# Antibody Fv design against a bacterial lipoyl-binding domain-containing protein

Target sequence: MSTSDLLSEMPGSVVSIEKTVGDSVEADETILVIEAMKMEIPVAAPRAGKISTILVGPGDQISEGQKLAVIEF

Starting Fv, with heavy (HC) and light (LC) chains each numbered sequentially: VH: QVQLVQSGAEVKKPGASVKVSCKASGYTFIEYHMHWVRQAPGQGLEWMGRINPYSGETKYAPRLQDRVTMTRDTSTSTVYMELSSLRSEDTAVYYCARQDHGGSLDYWGQGTTVTVSS VL: DVVMTQSPLSLPVTLGQPASISCKSSQSLSSEYRKNLLHWFQQRPGQSPRRLIYKVSSRASGVPDRFSGSGSGTDFTLKISRVEAEDVGVYYCMQNDKGRLTFGQGTRLEIK

Structure prediction before any mutation:
């Protein structure tokens, strides 16, 4: 079992969390949504896996490179 | 065993202030936002505001922003809500509630009755 | 400000019959990517509210499967497939807009 960190590519604020810990996800499936540059930007799974941890929630301000979730493969 | 335990009932006169506490246990306090929600007798739920206990950042309902202050003490895992210039319309049960990462309110305190009477 | 409007405000129901509660938002709570900003709470007489349904359709721990949630955009629904006596109480929808919350007015469910 290996893990991968889901990182934000840009600063912004969290709008919604679309998955729950324990959910299976496919590649490119949206895990959460941020607002940056006045746009909603999906943060998607890089490959199929299972969500083991979610570290942020609606209303959080996030930085570029910030860890948002952990995915197991 | 997440628990949110609030301070006891208060009776106040108009024009006074009240400060209600909510002590959290059973989880990492700074990782979850804390909301305050009140309910006047026979009425629905009214959101008052929330605090991010990590940073201390607050957001308040516009109707209350001139009278409400929320603070926290990370050493005791406690949030506080203070409402000033009390009126009879502020008579209500005041709840603290934790925001889960999904954006819902997964745990609620037992409520604190505040009675404002002349 | 997002306004949440529930209907009906009073819902008398016969034991064992279905019940349906509508929650409508003044602004869309859904987009291409986000769908999960609407939540439901139950408040039994004399008790604190408790989480019932989160993220539109996910049941909270300990909530019976006769409760279900659905909806998108501005229109959301809470359904109870067979009402039981313990379901008496007030039901609230809530939206979370980047940490700012708005509740519906509440729907009082009673056994007739």
């Amino acid at each position: 079992m290996s893990t991968s960190d889901l990182l934000s590519e840009m600063p912004g604020s969290v709008v919604s969390i679309e998955k729950t810990v324990g959910d299976s996800v496919e590649a490119d499936e949206t895990i959460l949504v941020i607002e940056a540059m006045k746009m909603e930007i999906p943060v998607a799974a890089p490959r199929a896996g299972k969500i083991s941890t979610i570290l942020v929630g609606p209303g959080d301000q996030i930085s570029e490179g910030q860890k948002l979730a952990v995915i197991e493969f | 065993q997440v628990q949110l335990v609030q301070s006891g009932a208060e009776v106040k006169k108009p024009g006074a202030s009240v400060k209600v506490s909510c002590k959290a246990s059973g989880y990492t306090f700074i990782e979850y936002h804390m909301h305050w929600v009140r309910q006047a007798p026979g009425q629905g739920l009214e959101w008052m505001g929330r605090i991010n206990p990590y940073s201390g950042e607050t957001k308040y309902a516009p109707r209350l922003q001139d009278r409400v202050t929320m603070t926290r003490d990370t050493s005791t895992s406690t949030v506080y809500m203070e409402l000033s210039s009390l009126r009879s319309e502020d008579t209500a049960v005041y709840y603290c509630a934790r925001q889960d990462h999904g954006g819902s309110l997964d745990y609620w305190g037992q409520g604190t009755t505040v009675t404002v009477s002349s | 400000d997002v306004v949440m409007t529930q209907s009906p405000l009073s819902l008398p129901v016969t034991l064992g019959q279905p019940a349906s509660i509508s929650c409508k938002s003044s602004q869309s709570l859904s987009s291409e990517y986000r769908k999960n900003l609407l939540h439901w709470f139950q408040q039994r007489p004399g008790q604190s509210p408790r989480r019932l349904i989160y993220k539109v359709s996910s049941r909270a721990s300990g909530v019976p499967d006769r409760f279900s949630g659905s909806g998108s955009g501005t229109d959301f629904t809470l359904k109870i497939s067979r009402v039981e006596a313990e379901d008496v109480g007030v039901y609230y929808c809530m939206q979370n807009d980047k940490g700012r919350l708005t509740f519906g007015q509440g729907t009082r469910l009673e056994i007739k």

All structures and effects described here are a model's predictions, plausible but not tested by experiment.

## The heavy-chain loops and the light-chain periphery

The first design changes HC Glu31 to Ser, HC His33 to Ile and HC Gln99 to Glu. Originally, Glu31 has no stable contact, His33 lies against target Gly59 and hydrogen-bonds to target Asp60, and Gln99 bonds to the backbone of target Pro58. The combination is predicted to stabilize the complex and becomes the template, the design on which further substitutions are made.

Ser31 now hydrogen-bonds to the backbone of target Ile54, Ile33 rests on target Gly57, and Glu99 only grazes Pro58. Nearby, HC Arg50 gains a bond to the Pro58 backbone and a salt bridge with Asp60, and HC Asn52 bonds to the backbone of target Leu55. A better-seated heavy chain may outweigh the light-chain contacts lost, though no single substitution can be credited.

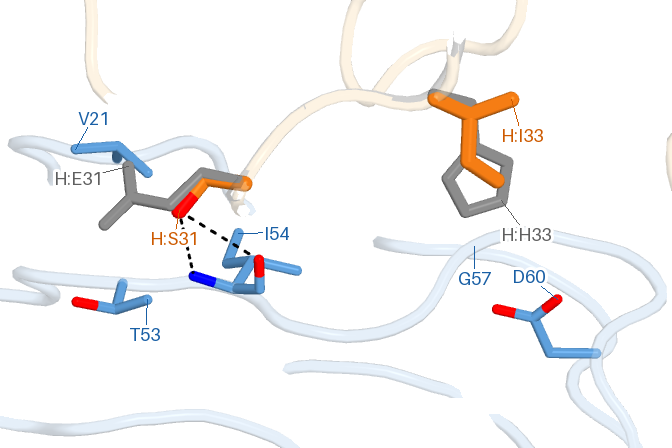
HC His33 to Ile and Glu31 to Ser near target Ile54, Gly57 and Asp60, with the old binder overlaid on the new pose, old side chains gray, new ones orange and target residues blue. These views use one predicted model apiece and draw its polar contacts as dashes; a bond that most other predictions lack is treated as absent in the text.

The next design returns HC Ser31 to Glu and changes LC Arg100 to Ser. The serine bonds to the target Ile54 backbone, while the arginine has no lasting partner. Computed binding is about the same, and the template is kept. Glu31 leans on target Thr53 instead, HC Lys59 lets go of target Gly59, and LC Arg34 regains a salt bridge with target Glu40, changes that may cancel out.

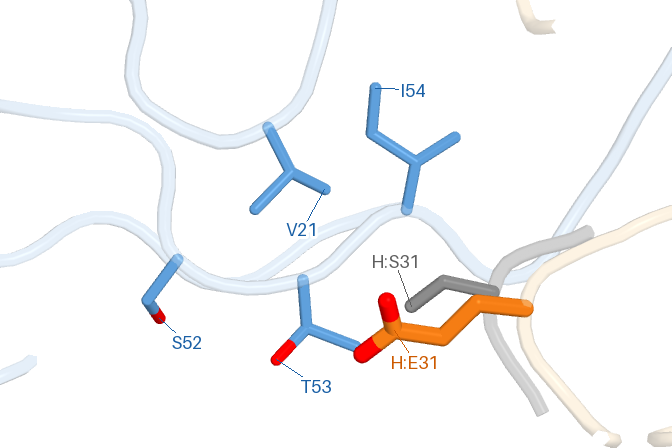
HC Ser31 to Glu beside target Thr53 and Ile54.

HC Glu57 to Gln alters a residue that bonds to the backbone of target Gln61 while pressing its negative charge close to target Asp60. This substitution is expected to enhance affinity and is carried forward. Gln57 keeps the backbone bond and sits against both Asp60 and Gln61. The likely benefit is that an amide of similar shape fills the same place without repelling the aspartate.

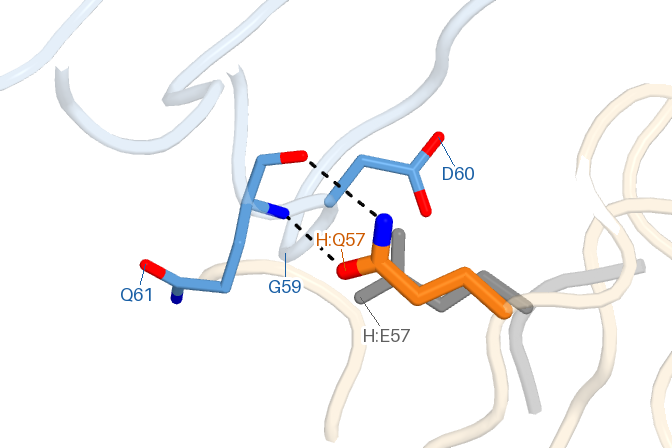
HC Glu57 to Gln with target Gly59, Asp60 and Gln61.

LC Lys35 to Glu and LC Leu101 to Ala replace two residues that make no persistent target contact in the template. Computed binding goes up, and both substitutions join the template. Neither new residue engages the target, so direct contacts do not explain the gain. Elsewhere, HC Ile30 meets target Leu55, HC Lys59 bonds to the target Gly59 backbone and LC Tyr33 meets target Glu18, while LC Lys98 loses its salt bridge with target Glu35.

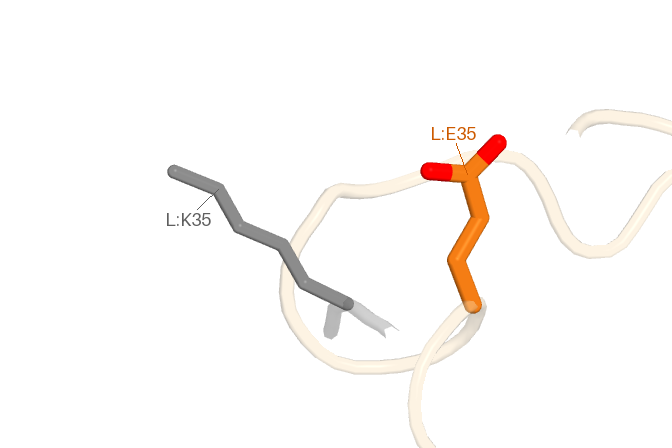
LC Lys35 to Glu, with no target residue near enough to draw.

## CDR-H2 and the light-chain loops

Three reversions come together: HC Ser31 to Glu, HC Gln57 to Glu and LC Glu35 to Lys. In the template, Ser31 bonds to target Ile54, Gln57 contacts target Asp60 and Gln61, and LC Glu35 has no steady partner. The design is expected to be a much weaker binder and is set aside. Glu31 shifts to target Thr53, Lys35 brushes target Glu18, and Glu57 again puts like charge beside Asp60. That repulsion may contribute, as may HC His101 losing its contact with target Ile17 and its bond to target Thr20.

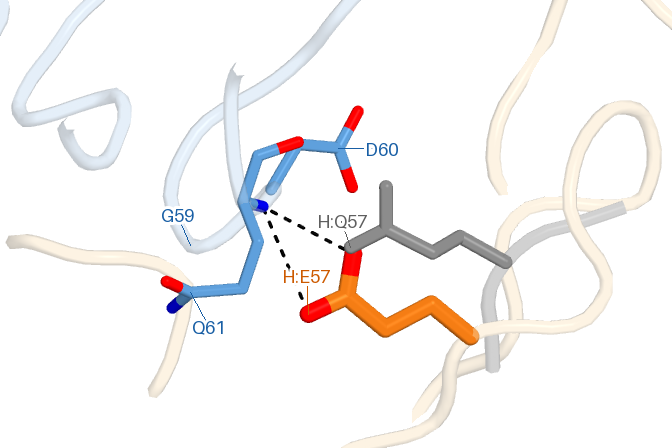
HC Gln57 to Glu next to target Asp60 and Gln61.

HC Arg50 to Tyr replaces the side chain that bonds to the target Pro58 backbone and forms a salt bridge with target Asp60. It is predicted to destabilize the complex severely and is not kept. The model cannot place this variant reliably, so its contacts are unknown. A neutral, rigid ring probably cannot reproduce arginine's combination of charge, reach and hydrogen-bond donors.

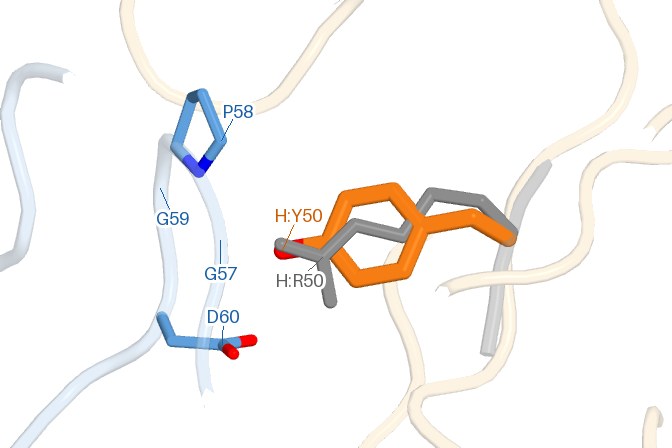
HC Arg50 to Tyr, overlaid on the template's pose, near target Pro58 and Asp60.

Another design pairs LC Tyr33 to Arg with LC Lys98 to Trp. The tyrosine lies across target Glu18 and Val33, and the lysine only skims target Pro58 and Gly59. Computed binding goes down, so the template stands. Arg33 contacts target Val33 and Glu40, and Trp98 covers target Val15, Glu35 and Gly59. However, LC Ser31 loses its hydrogen bond to Glu40, and LC Arg34 its salt bridges with target Glu35 and Glu40. The added packing apparently does not repay these polar losses.

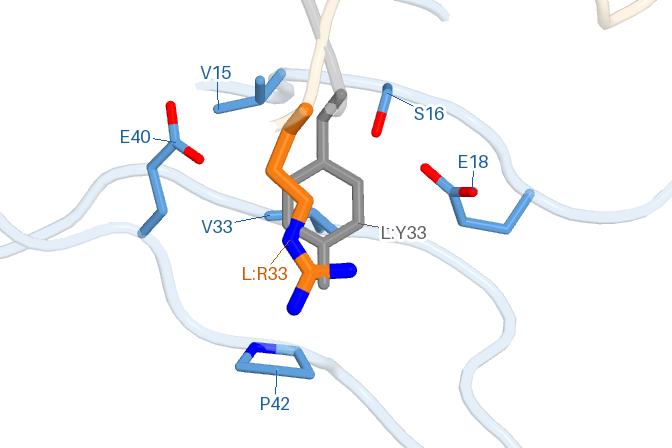
LC Tyr33 to Arg among target Glu18, Val33 and Glu40.

HC Lys59 to Ser and LC Tyr33 to Ala shorten two side chains. The lysine touches target Gly59 and bonds to its backbone, and the tyrosine covers target Glu18 and Val33. The pair is expected to reduce affinity and is dropped. Ser59 makes no stable contact, Ala33 touches target Glu40, and LC Arg34 loses its bridge to target Glu35. Lost reach at either position could be responsible.

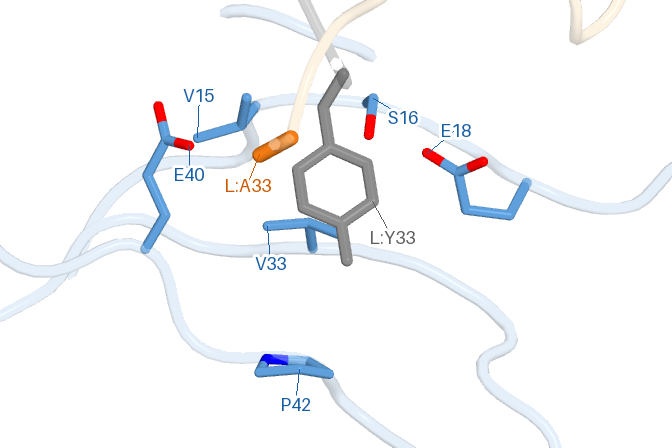
LC Tyr33 to Ala with target Glu18, Val33 and Glu40.

HC Ser31 to Glu and HC Gln57 to Glu are now made with the light chain untouched, replacing the backbone partners of target Ile54 and Gln61. Computed binding falls steeply, and the template is retained. Glu31 bonds to target Thr53 and Glu57 keeps the glutamine's contacts, but HC Ile30 and His101 lose contacts. A large drop therefore does not require LC Lys35. Since position 57 mattered when changed alone, an acid near target Asp60 is the likelier cause, though Glu31 may add to it.

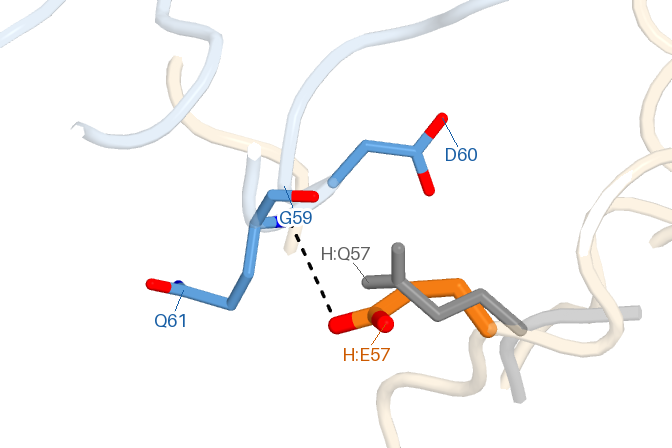
HC Gln57 to Glu facing target Gly59, Asp60 and Gln61.

## Around the target's Leu55–Pro58 loop and Glu40

The following design combines HC Tyr54 to Ile, LC Leu37 to Thr and LC Gly99 to Tyr. Tyr54 rests on target Leu55, while Leu37 contacts target Pro58 and Gly99 makes a backbone-to-backbone hydrogen bond with it. The set is predicted to destabilize the complex greatly and is discarded. No dependable binding arrangement emerges. Bulk in place of glycine may crowd Pro58, but the two smaller residues could also cost packing.

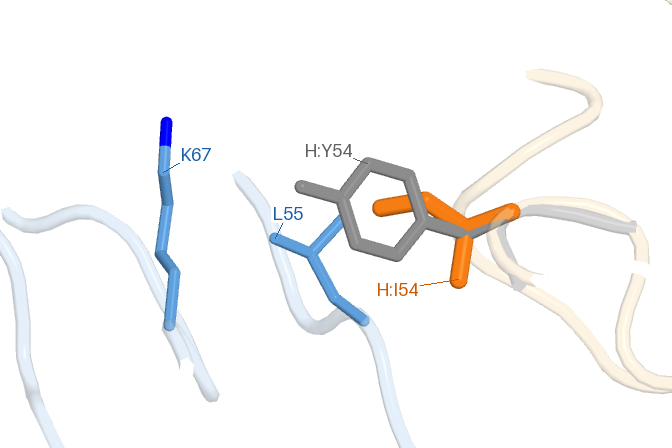
HC Tyr54 to Ile, superimposed on the template's pose, near target Leu55 and Lys67.

HC Asn52 to Pro, HC Tyr54 to Asn and LC Ser31 to Arg are tried together. Asn52 bonds to target Asp60 and the Leu55 backbone, Tyr54 touches that leucine, and LC Ser31 bonds to target Glu40. A far weaker binder is expected, and the template is unchanged. Arg31 forms salt bridges with target Glu35 and Glu40, and Asn54 still meets Leu55, but Pro52 hardly reaches Asp60. Proline cannot donate hydrogen bonds and may distort the loop, which could outweigh the new charge pairs.

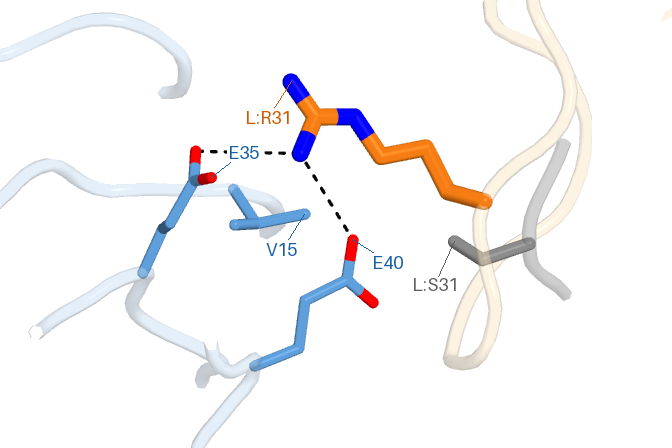
LC Ser31 to Arg with target Val15, Glu35 and Glu40.

Next come HC Ser31 to Glu, HC Ile33 to His and LC Arg100 to Ser. Ser31 bonds to target Ile54, Ile33 sits on target Gly57, and Arg100 has no regular contact. This design is expected to reduce affinity sharply and is not adopted. Glu31 moves to target Thr53, Ser100 stays unengaged, and His33 touches Gly57 and bonds to target Asp60, while HC Lys59 loses target Gly59. The other two substitutions were neutral together on an earlier template, which suggests that histidine fits less well than isoleucine despite its hydrogen bond.

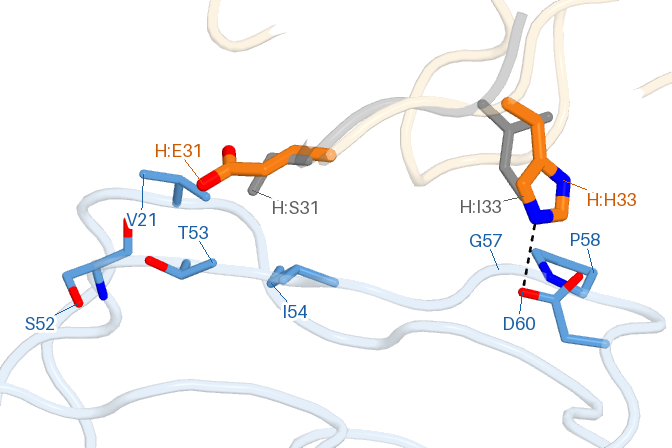
HC Ile33 to His and Ser31 to Glu near target Thr53, Ile54, Gly57 and Asp60.

HC Ile30 to Leu is paired with LC Leu38 to Phe. The isoleucine lies against target Leu55, whereas Leu38 has no sustained target contact. The result is expected to be a stronger binder and becomes the template. Leu30 only brushes target Ile54 and Leu55, and Phe38 does not engage the target. The contacts leave the gain unexplained, although better support of the loops within the Fv is possible.

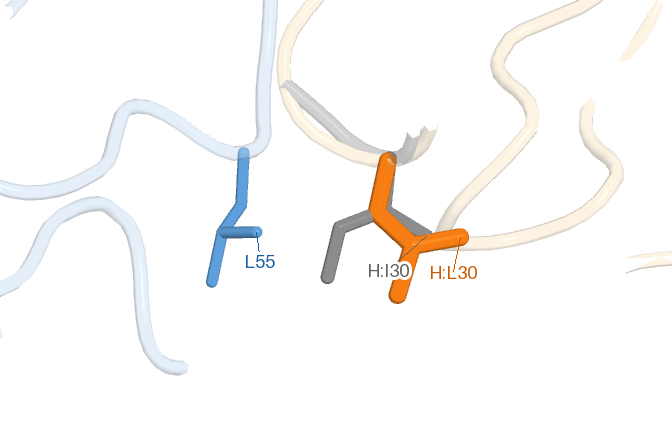
HC Ile30 to Leu beside target Leu55.

A further design makes HC Arg50 to Gly, HC Glu99 to Val and LC Gly99 to Val. Arg50 holds target Pro58 and Asp60, Glu99 lightly touches target Gly57 and Pro58, and Gly99 bonds to the Pro58 backbone. Computed binding drops a long way, and the substitutions are rejected. The variant's position on the target is uncertain. Losing Arg50 is a plausible cause, given the tyrosine result, but either valine may contribute.

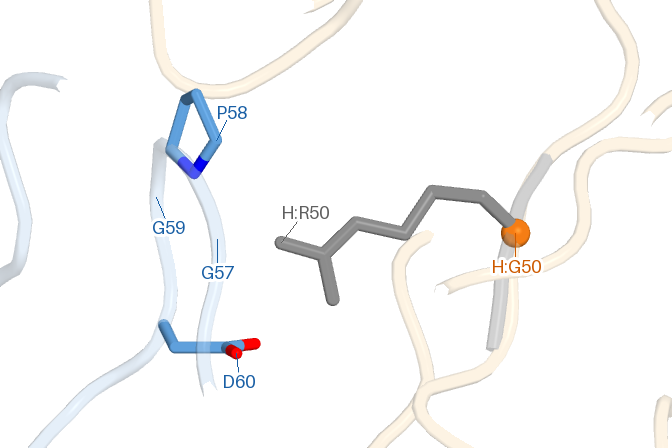
HC Arg50 to Gly, placed on the template's pose, with target Pro58 and Asp60.

HC Asn52 to Asp, LC Leu37 to Gln and LC Asn96 to His are also combined. Asn52 bonds to target Leu55 and Asp60, Leu37 rests against target Pro58, and Asn96 grazes that proline. The design is predicted to destabilize the complex strongly and is not carried forward. The model finds no trustworthy placement. Aspartate would remove a donor and bring negative charge to Asp60, and the light-chain substitutions may disturb packing around Pro58.

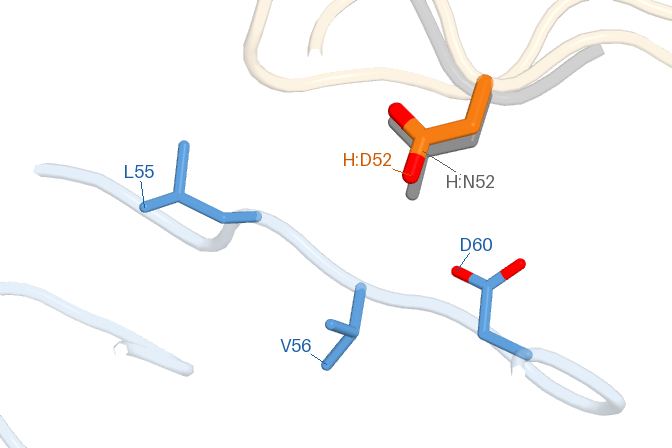
HC Asn52 to Asp, overlaid on the template's pose, near target Leu55, Val56 and Asp60.

## The whole interface

The best design is the template that gained HC Leu30 and LC Phe38. It also carries HC Ser31, Ile33, Gln57 and Glu99, and LC Glu35 and Ala101, and is expected to be a much stronger binder than the starting Fv. Its interface is modelled with confidence.

Final sequence: VH: QVQLVQSGAEVKKPGASVKVSCKASGYTFLSYIMHWVRQAPGQGLEWMGRINPYSGQTKYAPRLQDRVTMTRDTSTSTVYMELSSLRSEDTAVYYCAREDHGGSLDYWGQGTTVTVSS VL: DVVMTQSPLSLPVTLGQPASISCKSSQSLSSEYRENLFHWFQQRPGQSPRRLIYKVSSRASGVPDRFSGSGSGTDFTLKISRVEAEDVGVYYCMQNDKGRATFGQGTRLEIK

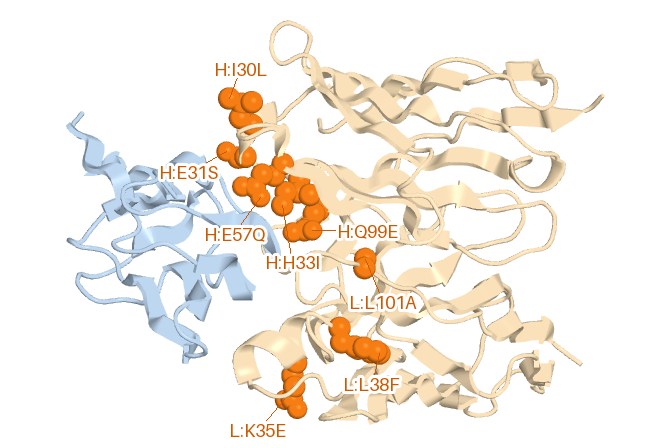
The final complex, with the target pale blue, the binder pale orange and side chains that differ from the start as orange spheres.

The predictions favor a binder that hydrogen-bonds to the target's exposed backbone from Ile54 to Gln61 and complements its Asp60. HC Arg50 has the clearest individual support, along with a neutral amide at HC 57. Evidence from combined substitutions also favors donors at HC Asn52 and Lys59, glycine at LC 99, and nonpolar packing from HC Ile33, HC Tyr54 and LC Leu37. HC Ser31 adds a backbone bond of less certain value, and HC His101, never varied, contacts target Ile17, Thr20, Val21 and Ile54.

On the light-chain side, the predictions favor an aromatic LC Tyr33 over target Glu18 and Val33, a small donor at LC Ser31 for target Glu40, and a positive LC Arg34 against target Glu35 and Glu40. They argue against acids close to target Asp60, against disturbing the residues around target Pro58, and against adding contacts at the cost of established hydrogen bonds and salt bridges.